Biochemist: A lone tyrosine sits among the arginines of the binding site on our target, the bacterial UPF0102 protein GWN71_30010.

The target sequence is: MARAHDLGRRGEELAAAYLRSRGWRILDRNWRFHHKELDLVAERDGVVAFVEVKARTGTGAHPLEAITAAKRRELGVAARGWIARRGRAGASYRFDAVTVTRRAGRVRLEHVPDAWRL

The starting minibinder, 68 residues long, is: NEYAENRAYKEEVLRLLRESARRHPDVFSGEISVEEGPGNHTIIGVAAKSEANHWAATDYFTEVWRSI

Structure prediction before any mutation:
């Protein structure tokens, strides 16, 4: 539990730093809605991305496989809540994934843009 | 142009990661890559000397991104 929390926190910090380096502005982190949470909300060039961050050790599944249909539905509810409260006029919305994998002497970041839509 | 900008970004990331690796030879084994996967995925990896070094490597990784 404590090790998993530390892994998730470091993964989110790495993901946020990476996204900023690519010109994204981080609008919110760990934004909560009815017991659901958006890890990062980022904006660039009129696009708002809801970014799911997965930090793992060991052999990992493809990032999209690690985010189940049930999880995508939960994230959709939270995203619609965010849009209702903080939405940008004229923005387009999408979901991105960032994975941070630590395995066999390697640290690997992968960003999957536009992984799914609402 | 966007292609040239992406190449410049990748080269700068590699330069900074290699510099970090030189400053921390007890953490990194030296192999560093920045590439694009299918569908404009971005994949960045560094080799740490051991599993014990994964935390330190992740933190130095983050510092590189923060400097850009």
């Amino acid at each position: 539990m404590a090790r998993a929390h530390d892994l998730g926190r470091r993964g989110e910090e790495l993901a946020a730093a990476y996204l900023r380096s690519r010109g994204w502005r981080i609008l919110d982190r760990n934004w909560r809605f009815h017991h659901k949470e958006l890890d990062l909300v980022a904006e660039r060039d009129g696009v708002v991305a809801f970014v799911e961050v997965k930090a793992r050790t060991g052999t990992g599944a493809h990032p999209l496989e690690a985010i189940t249909a049930a999880k995508r539905r939960e994230l959709g509810v939270a995203a619609r809540g965010w849009i209702a409260r903080r939405g940008r006029a004229g923005a387009s919305y999408r979901f991105d994934a960032v994975t941070v994998t630590r395995r066999a002497g390697r640290v690997r970041l992968e960003h999957v843009p536009d992984a799914w839509r609402l | 142009n966007e292609y040239a900008e992406n190449r410049a970004y990748k080269e700068e990331v590699l330069r900074l990661l290699r510099e970090s690796a030189r400053r921390h030879p007890d953490v990194f084994s030296g192999e560093i890559s920045v590439e694009e996967g299918p569908g404009n995925h971005t994949i960045i990896g560094v080799a740490a000397k051991s599993e014990a070094n994964h935390w330190a490597a992740t933190d130095y990784f983050t510092e590189v991104w923060r400097s850009i």

How do they meet?

Structural biologist: That tyrosine, target Y18, lies against binder T42, I44 and W65. The binder's second strand pairs with the target strand carrying V107, L109 and H111, while its helices meet the target helix bearing R10, L14, S21 and R22. All structures here are computed, and each change in binding comes from how a prediction model rates the variant's interface, not from measurement.

Biochemist: What does the binder edit N6->Q do?

Structural biologist: Predicted binding stays about the same. In the first helix, either amide hydrogen-bonds to target R22, so the extra length seems to add little. The starting design remains the parent, the best so far, on which the next edit is made.

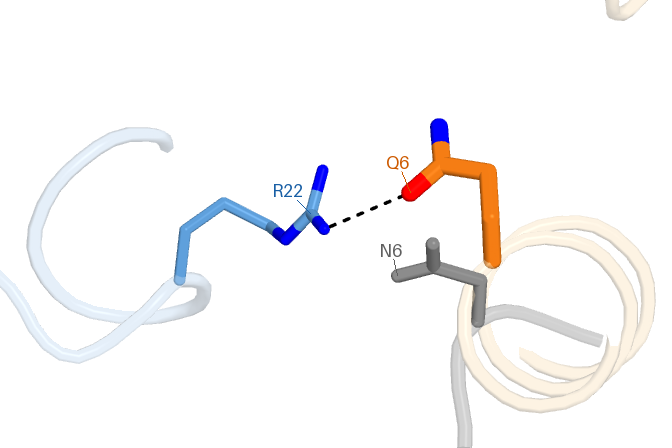
Binder edit N6->Q beside target R22, with the old side chain gray, the new one orange and target residues blue. Throughout, dashed lines are the polar contacts of just the one model drawn; the text follows the consensus of the predictions, so the two can differ.

Biochemist: And Y9->E, in the same helix?

Structural biologist: That is predicted to diminish binding, so Y9 stays. The tyrosine rests against target S21 and R22 and hydrogen-bonds to S21. The model cannot place the variant reliably, so blaming the missing ring is only an inference.

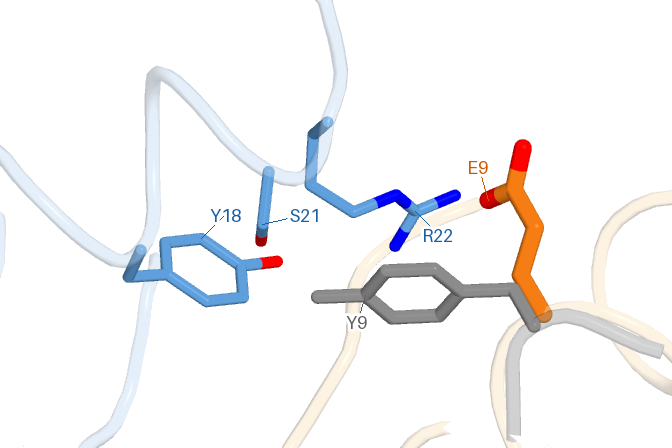
Y9->E near target Y18, S21 and R22, with the variant overlaid on the parent's pose.

Biochemist: How about G45->E, in the second strand?

Structural biologist: A predicted gain, and E45 joins the parent. Glycine hardly reaches the target, whereas glutamate lies against target R106 and R108 and forms a salt bridge with R106. An acid plausibly suits this positive patch. Binder H41 also picks up packing against target E110, and binder F61 against target L109.

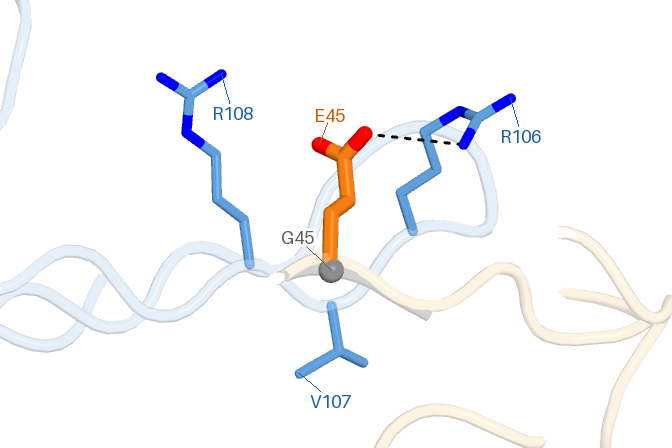
G45->E with target R106, V107 and R108.

Biochemist: What happens with H41->M, earlier in that strand?

Structural biologist: The model sees little difference, and H41 stays. Methionine keeps the contact with target V112 but gives up histidine's hydrogen bond and packing with target E110. New links elsewhere, from binder E45 to target R108 and binder W65 to target S21, may compensate.

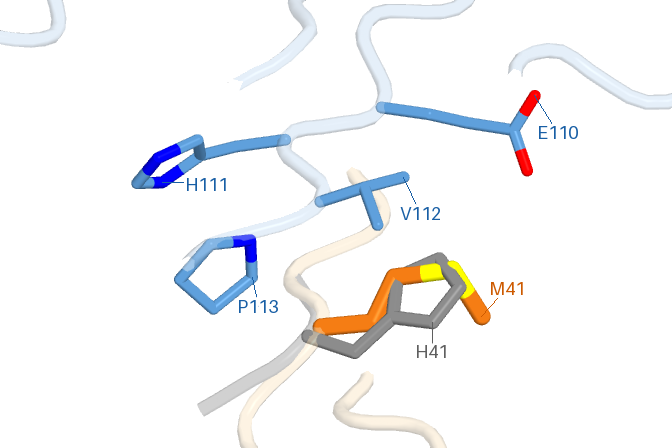
H41->M with target E110, H111, V112 and P113.

Biochemist: And H54->V, in the second helix?

Structural biologist: It is predicted to boost binding, so V54 is carried forward. Histidine touches target R102, R103, G105 and V107 and hydrogen-bonds to the G105 backbone; valine keeps only the packing on R102 and G105. Binder F61 leaves target L109, but binder A47 now meets target R106, and binder E51 bonds to the G105 backbone. Perhaps the smaller residue lets its neighbours settle around this target loop.

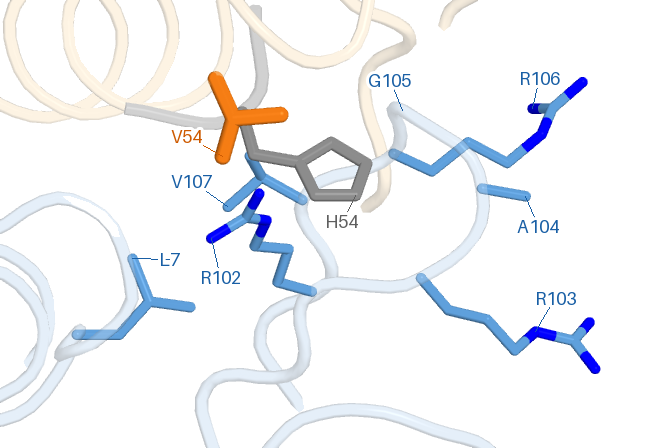
H54->V with target L7 and the stretch from R102 to V107.

Biochemist: What comes of V46->D?

Structural biologist: A large predicted loss, so the parent keeps V46. This strand position retains its backbone hydrogen bond to target V107, but binder E31 and A47 lose their contacts with target R106, and binder E51 its bond to target G105. A charge probably sits poorly in this sheltered stretch, and aspartate favors strands less than valine does.

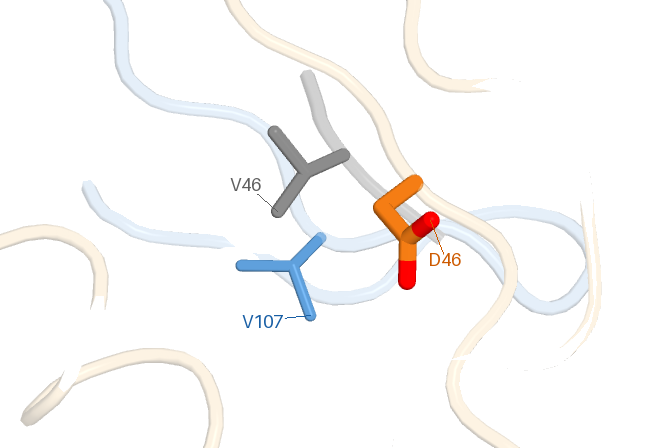
V46->D opposite target V107.

Biochemist: And next door, A47->Q?

Structural biologist: That variant is less likely to bind, by the model, and is set aside. Alanine simply rests on target R106, while glutamine hydrogen-bonds to it and to the backbone of target A104 and G105. However, binder E45 loses its salt bridge to R106, and binder H41 its packing on target E110. The new bonds may not repay what they displace.

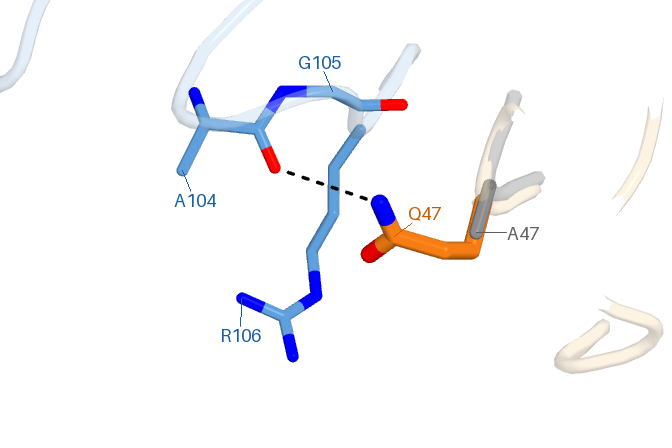
A47->Q with target A104, G105 and R106.

Biochemist: How does T62->I fare in the second helix?

Structural biologist: It comes out about level in predicted binding, so T62 remains. Both side chains touch target L14, and isoleucine also reaches target E13, with no evident benefit.

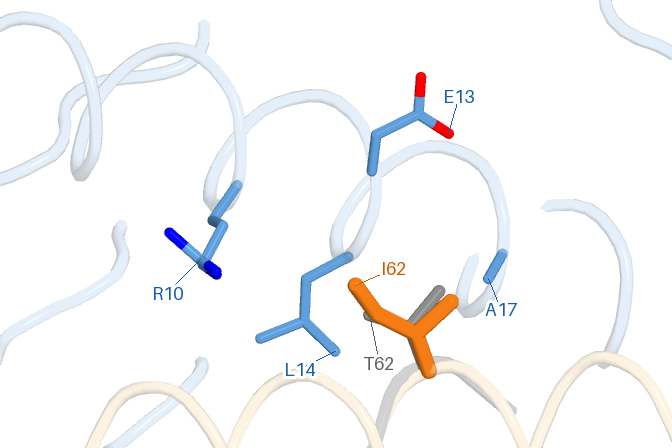
T62->I with target R10, E13, L14 and A17.

Biochemist: What about the loop edit E31->Q?

Structural biologist: No real change is predicted, and the parent keeps E31. Its salt bridge to target R106 becomes a hydrogen bond, which may suffice while binder E45 supplies a negative charge nearby.

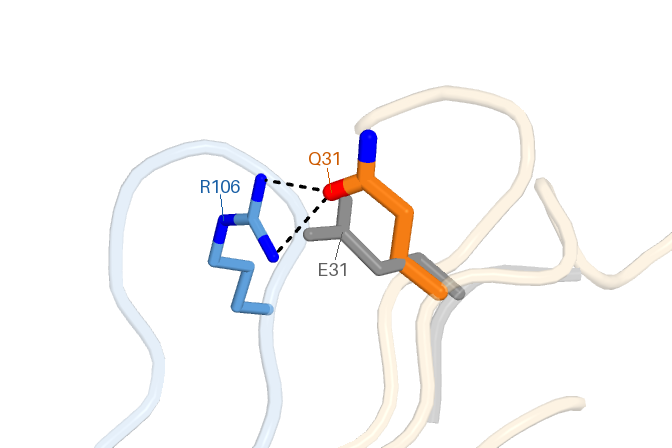
E31->Q beside target R106.

Biochemist: What does Y9->E do on the current parent?

Structural biologist: It is predicted to diminish binding sharply, and Y9 again stays. Glutamate only grazes target R22, without tyrosine's packing or its hydrogen bond to target S21, and binder N6 loses its bond to R22 too. An opposite charge near arginine seems a poor substitute for a broad ring.

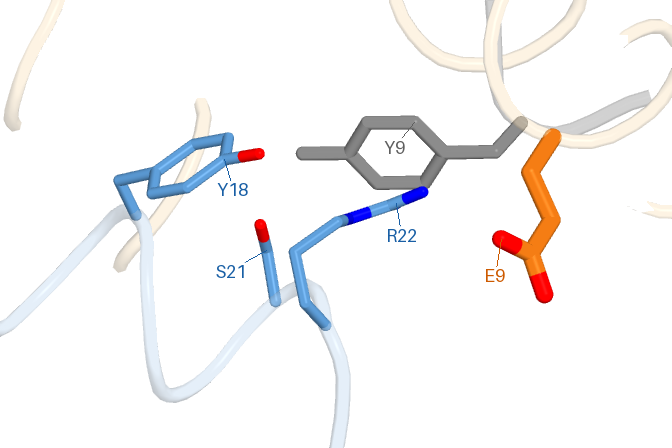
Y9->E with target Y18, S21 and R22.

Biochemist: And the trial with T42->Q, in the second strand?

Structural biologist: The variant is about as likely to bind, by the model, so T42 stays. Threonine's packing and hydrogen bond with target Y18 disappear, as does binder H41's packing on target E110. The backbone bond to target H111 survives and may matter more here.

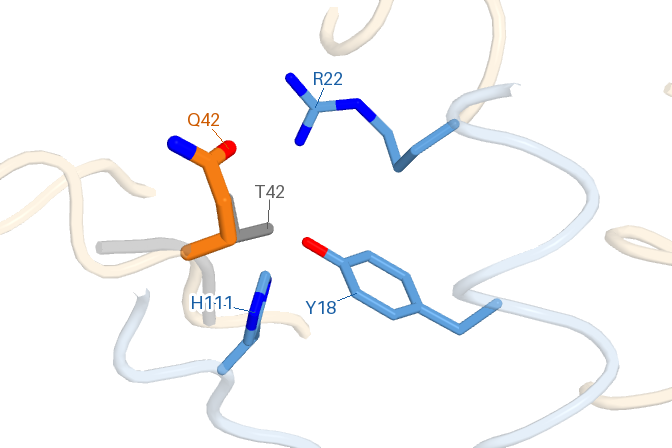
T42->Q with target Y18, R22 and H111.

Biochemist: What about I68->T, at the binder's C-terminus?

Structural biologist: The predicted loss is large, and I68 is retained. Isoleucine sits against target S21, which threonine scarcely reaches. Farther off, binder E45 loses its bridge to target R106, and binder W55 and T58 lose contact with target D6 and R10, respectively. The nonpolar end may help seat the whole binder, though its local contact hardly explains so big an effect.

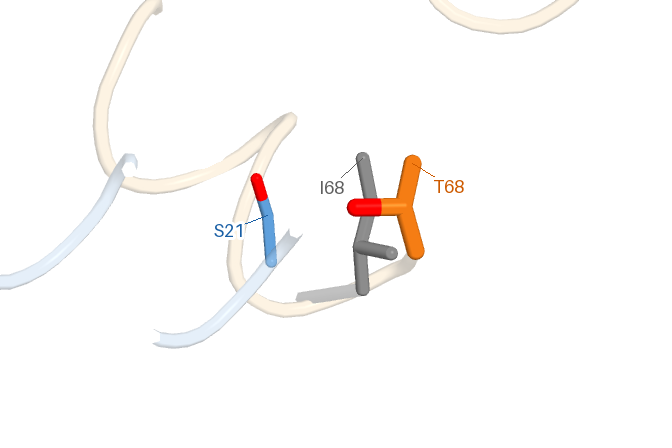
I68->T beside target S21.

Biochemist: How does I44->S turn out?

Structural biologist: By the model it is less likely to bind, so I44 stays. The strand's backbone bond to target L109 persists, but serine loses isoleucine's contact with target Y18. A small polar group probably leaves that ring less well covered.

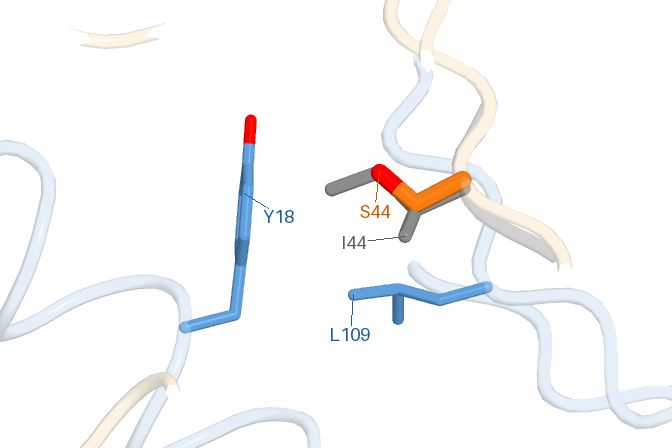
I44->S with target Y18 and L109.

Biochemist: And W55->K, in the second helix?

Structural biologist: Predicted binding holds roughly steady, and the parent is unchanged. Tryptophan spreads across target A2, H5, D6, L7 and R10. Lysine forms a salt bridge with D6 and still touches R10, despite their like charges. The bridge may offset the lost surface.

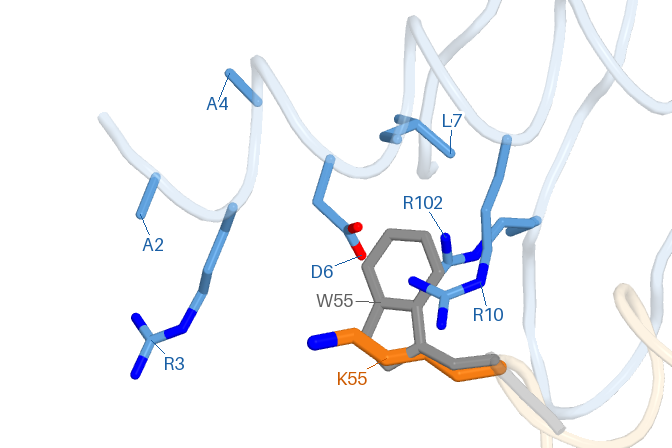
W55->K with target residues including A2, D6, L7 and R10.

Biochemist: What does A47->E give?

Structural biologist: Essentially a predicted tie, so A47 remains. Glutamate keeps the packing on target R106 and adds a salt bridge, without the losses elsewhere seen with glutamine. Since binder E31 and E45 already pair with that arginine, another acid may be redundant.

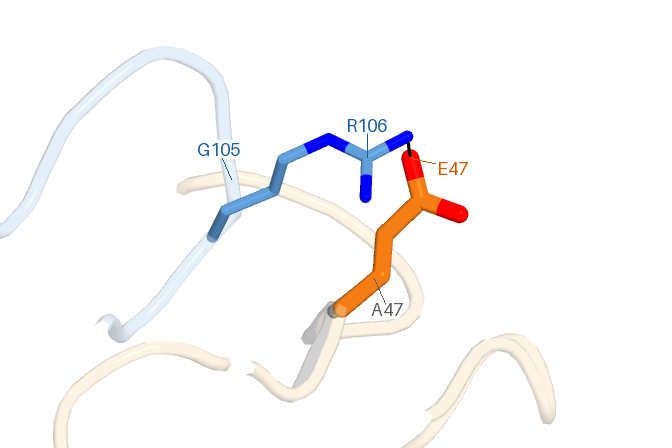
A47->E with target G105 and R106.

Biochemist: And N40->W, in the same strand?

Structural biologist: A predicted loss, so N40 is kept. Asparagine just brushes target H111 and P113, while tryptophan lies against target R22 and R44, and binder H41 gains contact with P113. These added contacts do not explain the decline.

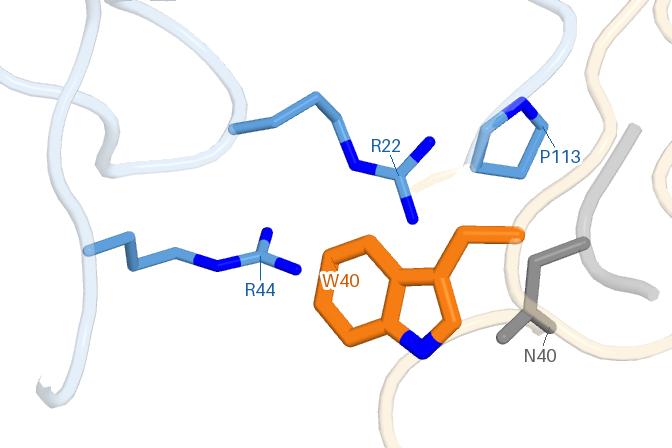
N40->W with target R22, R44 and P113.

Biochemist: What about W65->L, in the second helix?

Structural biologist: It is predicted to boost binding greatly, and L65 enters the parent. Tryptophan touches target L14, A17, Y18, S21 and L109; leucine touches just A17 and Y18. Elsewhere, binder T42 gains a hydrogen bond to target R22, binder E51 a backbone hydrogen bond to target R102, and binder T58 a contact with target V107. The compact side chain may let the surfaces close together more fully.

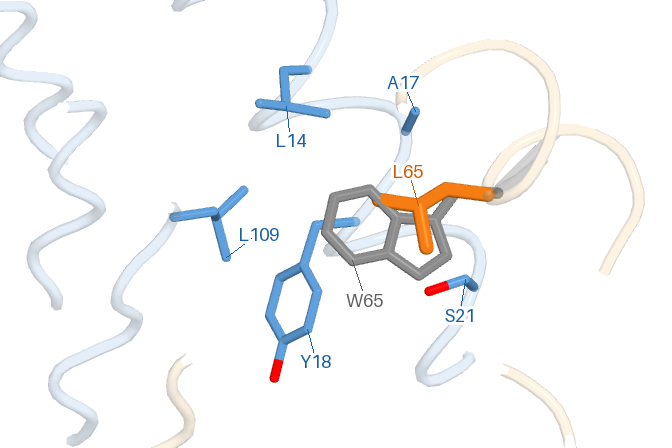
W65->L with target L14, A17, Y18, S21 and L109.

Biochemist: Which design is best overall?

Structural biologist: The one combining G45->E, H54->V and W65->L. It shows a large predicted gain over the start, and its interface is confidently modelled.

Its sequence is: NEYAENRAYKEEVLRLLRESARRHPDVFSGEISVEEGPGNHTIIEVAAKSEANVWAATDYFTEVLRSI

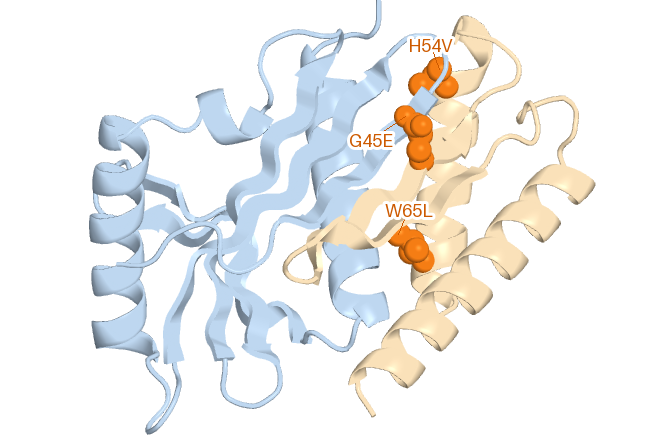
The final complex, with the target pale blue, the binder pale orange and the changed side chains E45, V54 and L65 as orange spheres.

Biochemist: So what does this target want from a binder?

Structural biologist: The predictions favor a binder strand whose positions 42, 44 and 46 pair with the backbone of target H111, L109 and V107. Branched nonpolar residues suit binder 44 and 46, and an acid at 45 suits target R106 and R108. Against the target helix around S21, they favor the binder's tyrosine at 9 and isoleucine at 68. At binder 54 and 65, compact nonpolar side chains do better than the original rings, despite touching less of the target.

Binder positions 6, 31, 41, 42, 55 and 62 tolerate the edits tried, and 47 accepts alanine or glutamate. The predictions argue against acids at 9 or 46, small polar residues at 44 or 68, glutamine at 47 and tryptophan at 40. Overall, they appear to favor side chains that let the whole interface fit over those that merely add contacts of their own.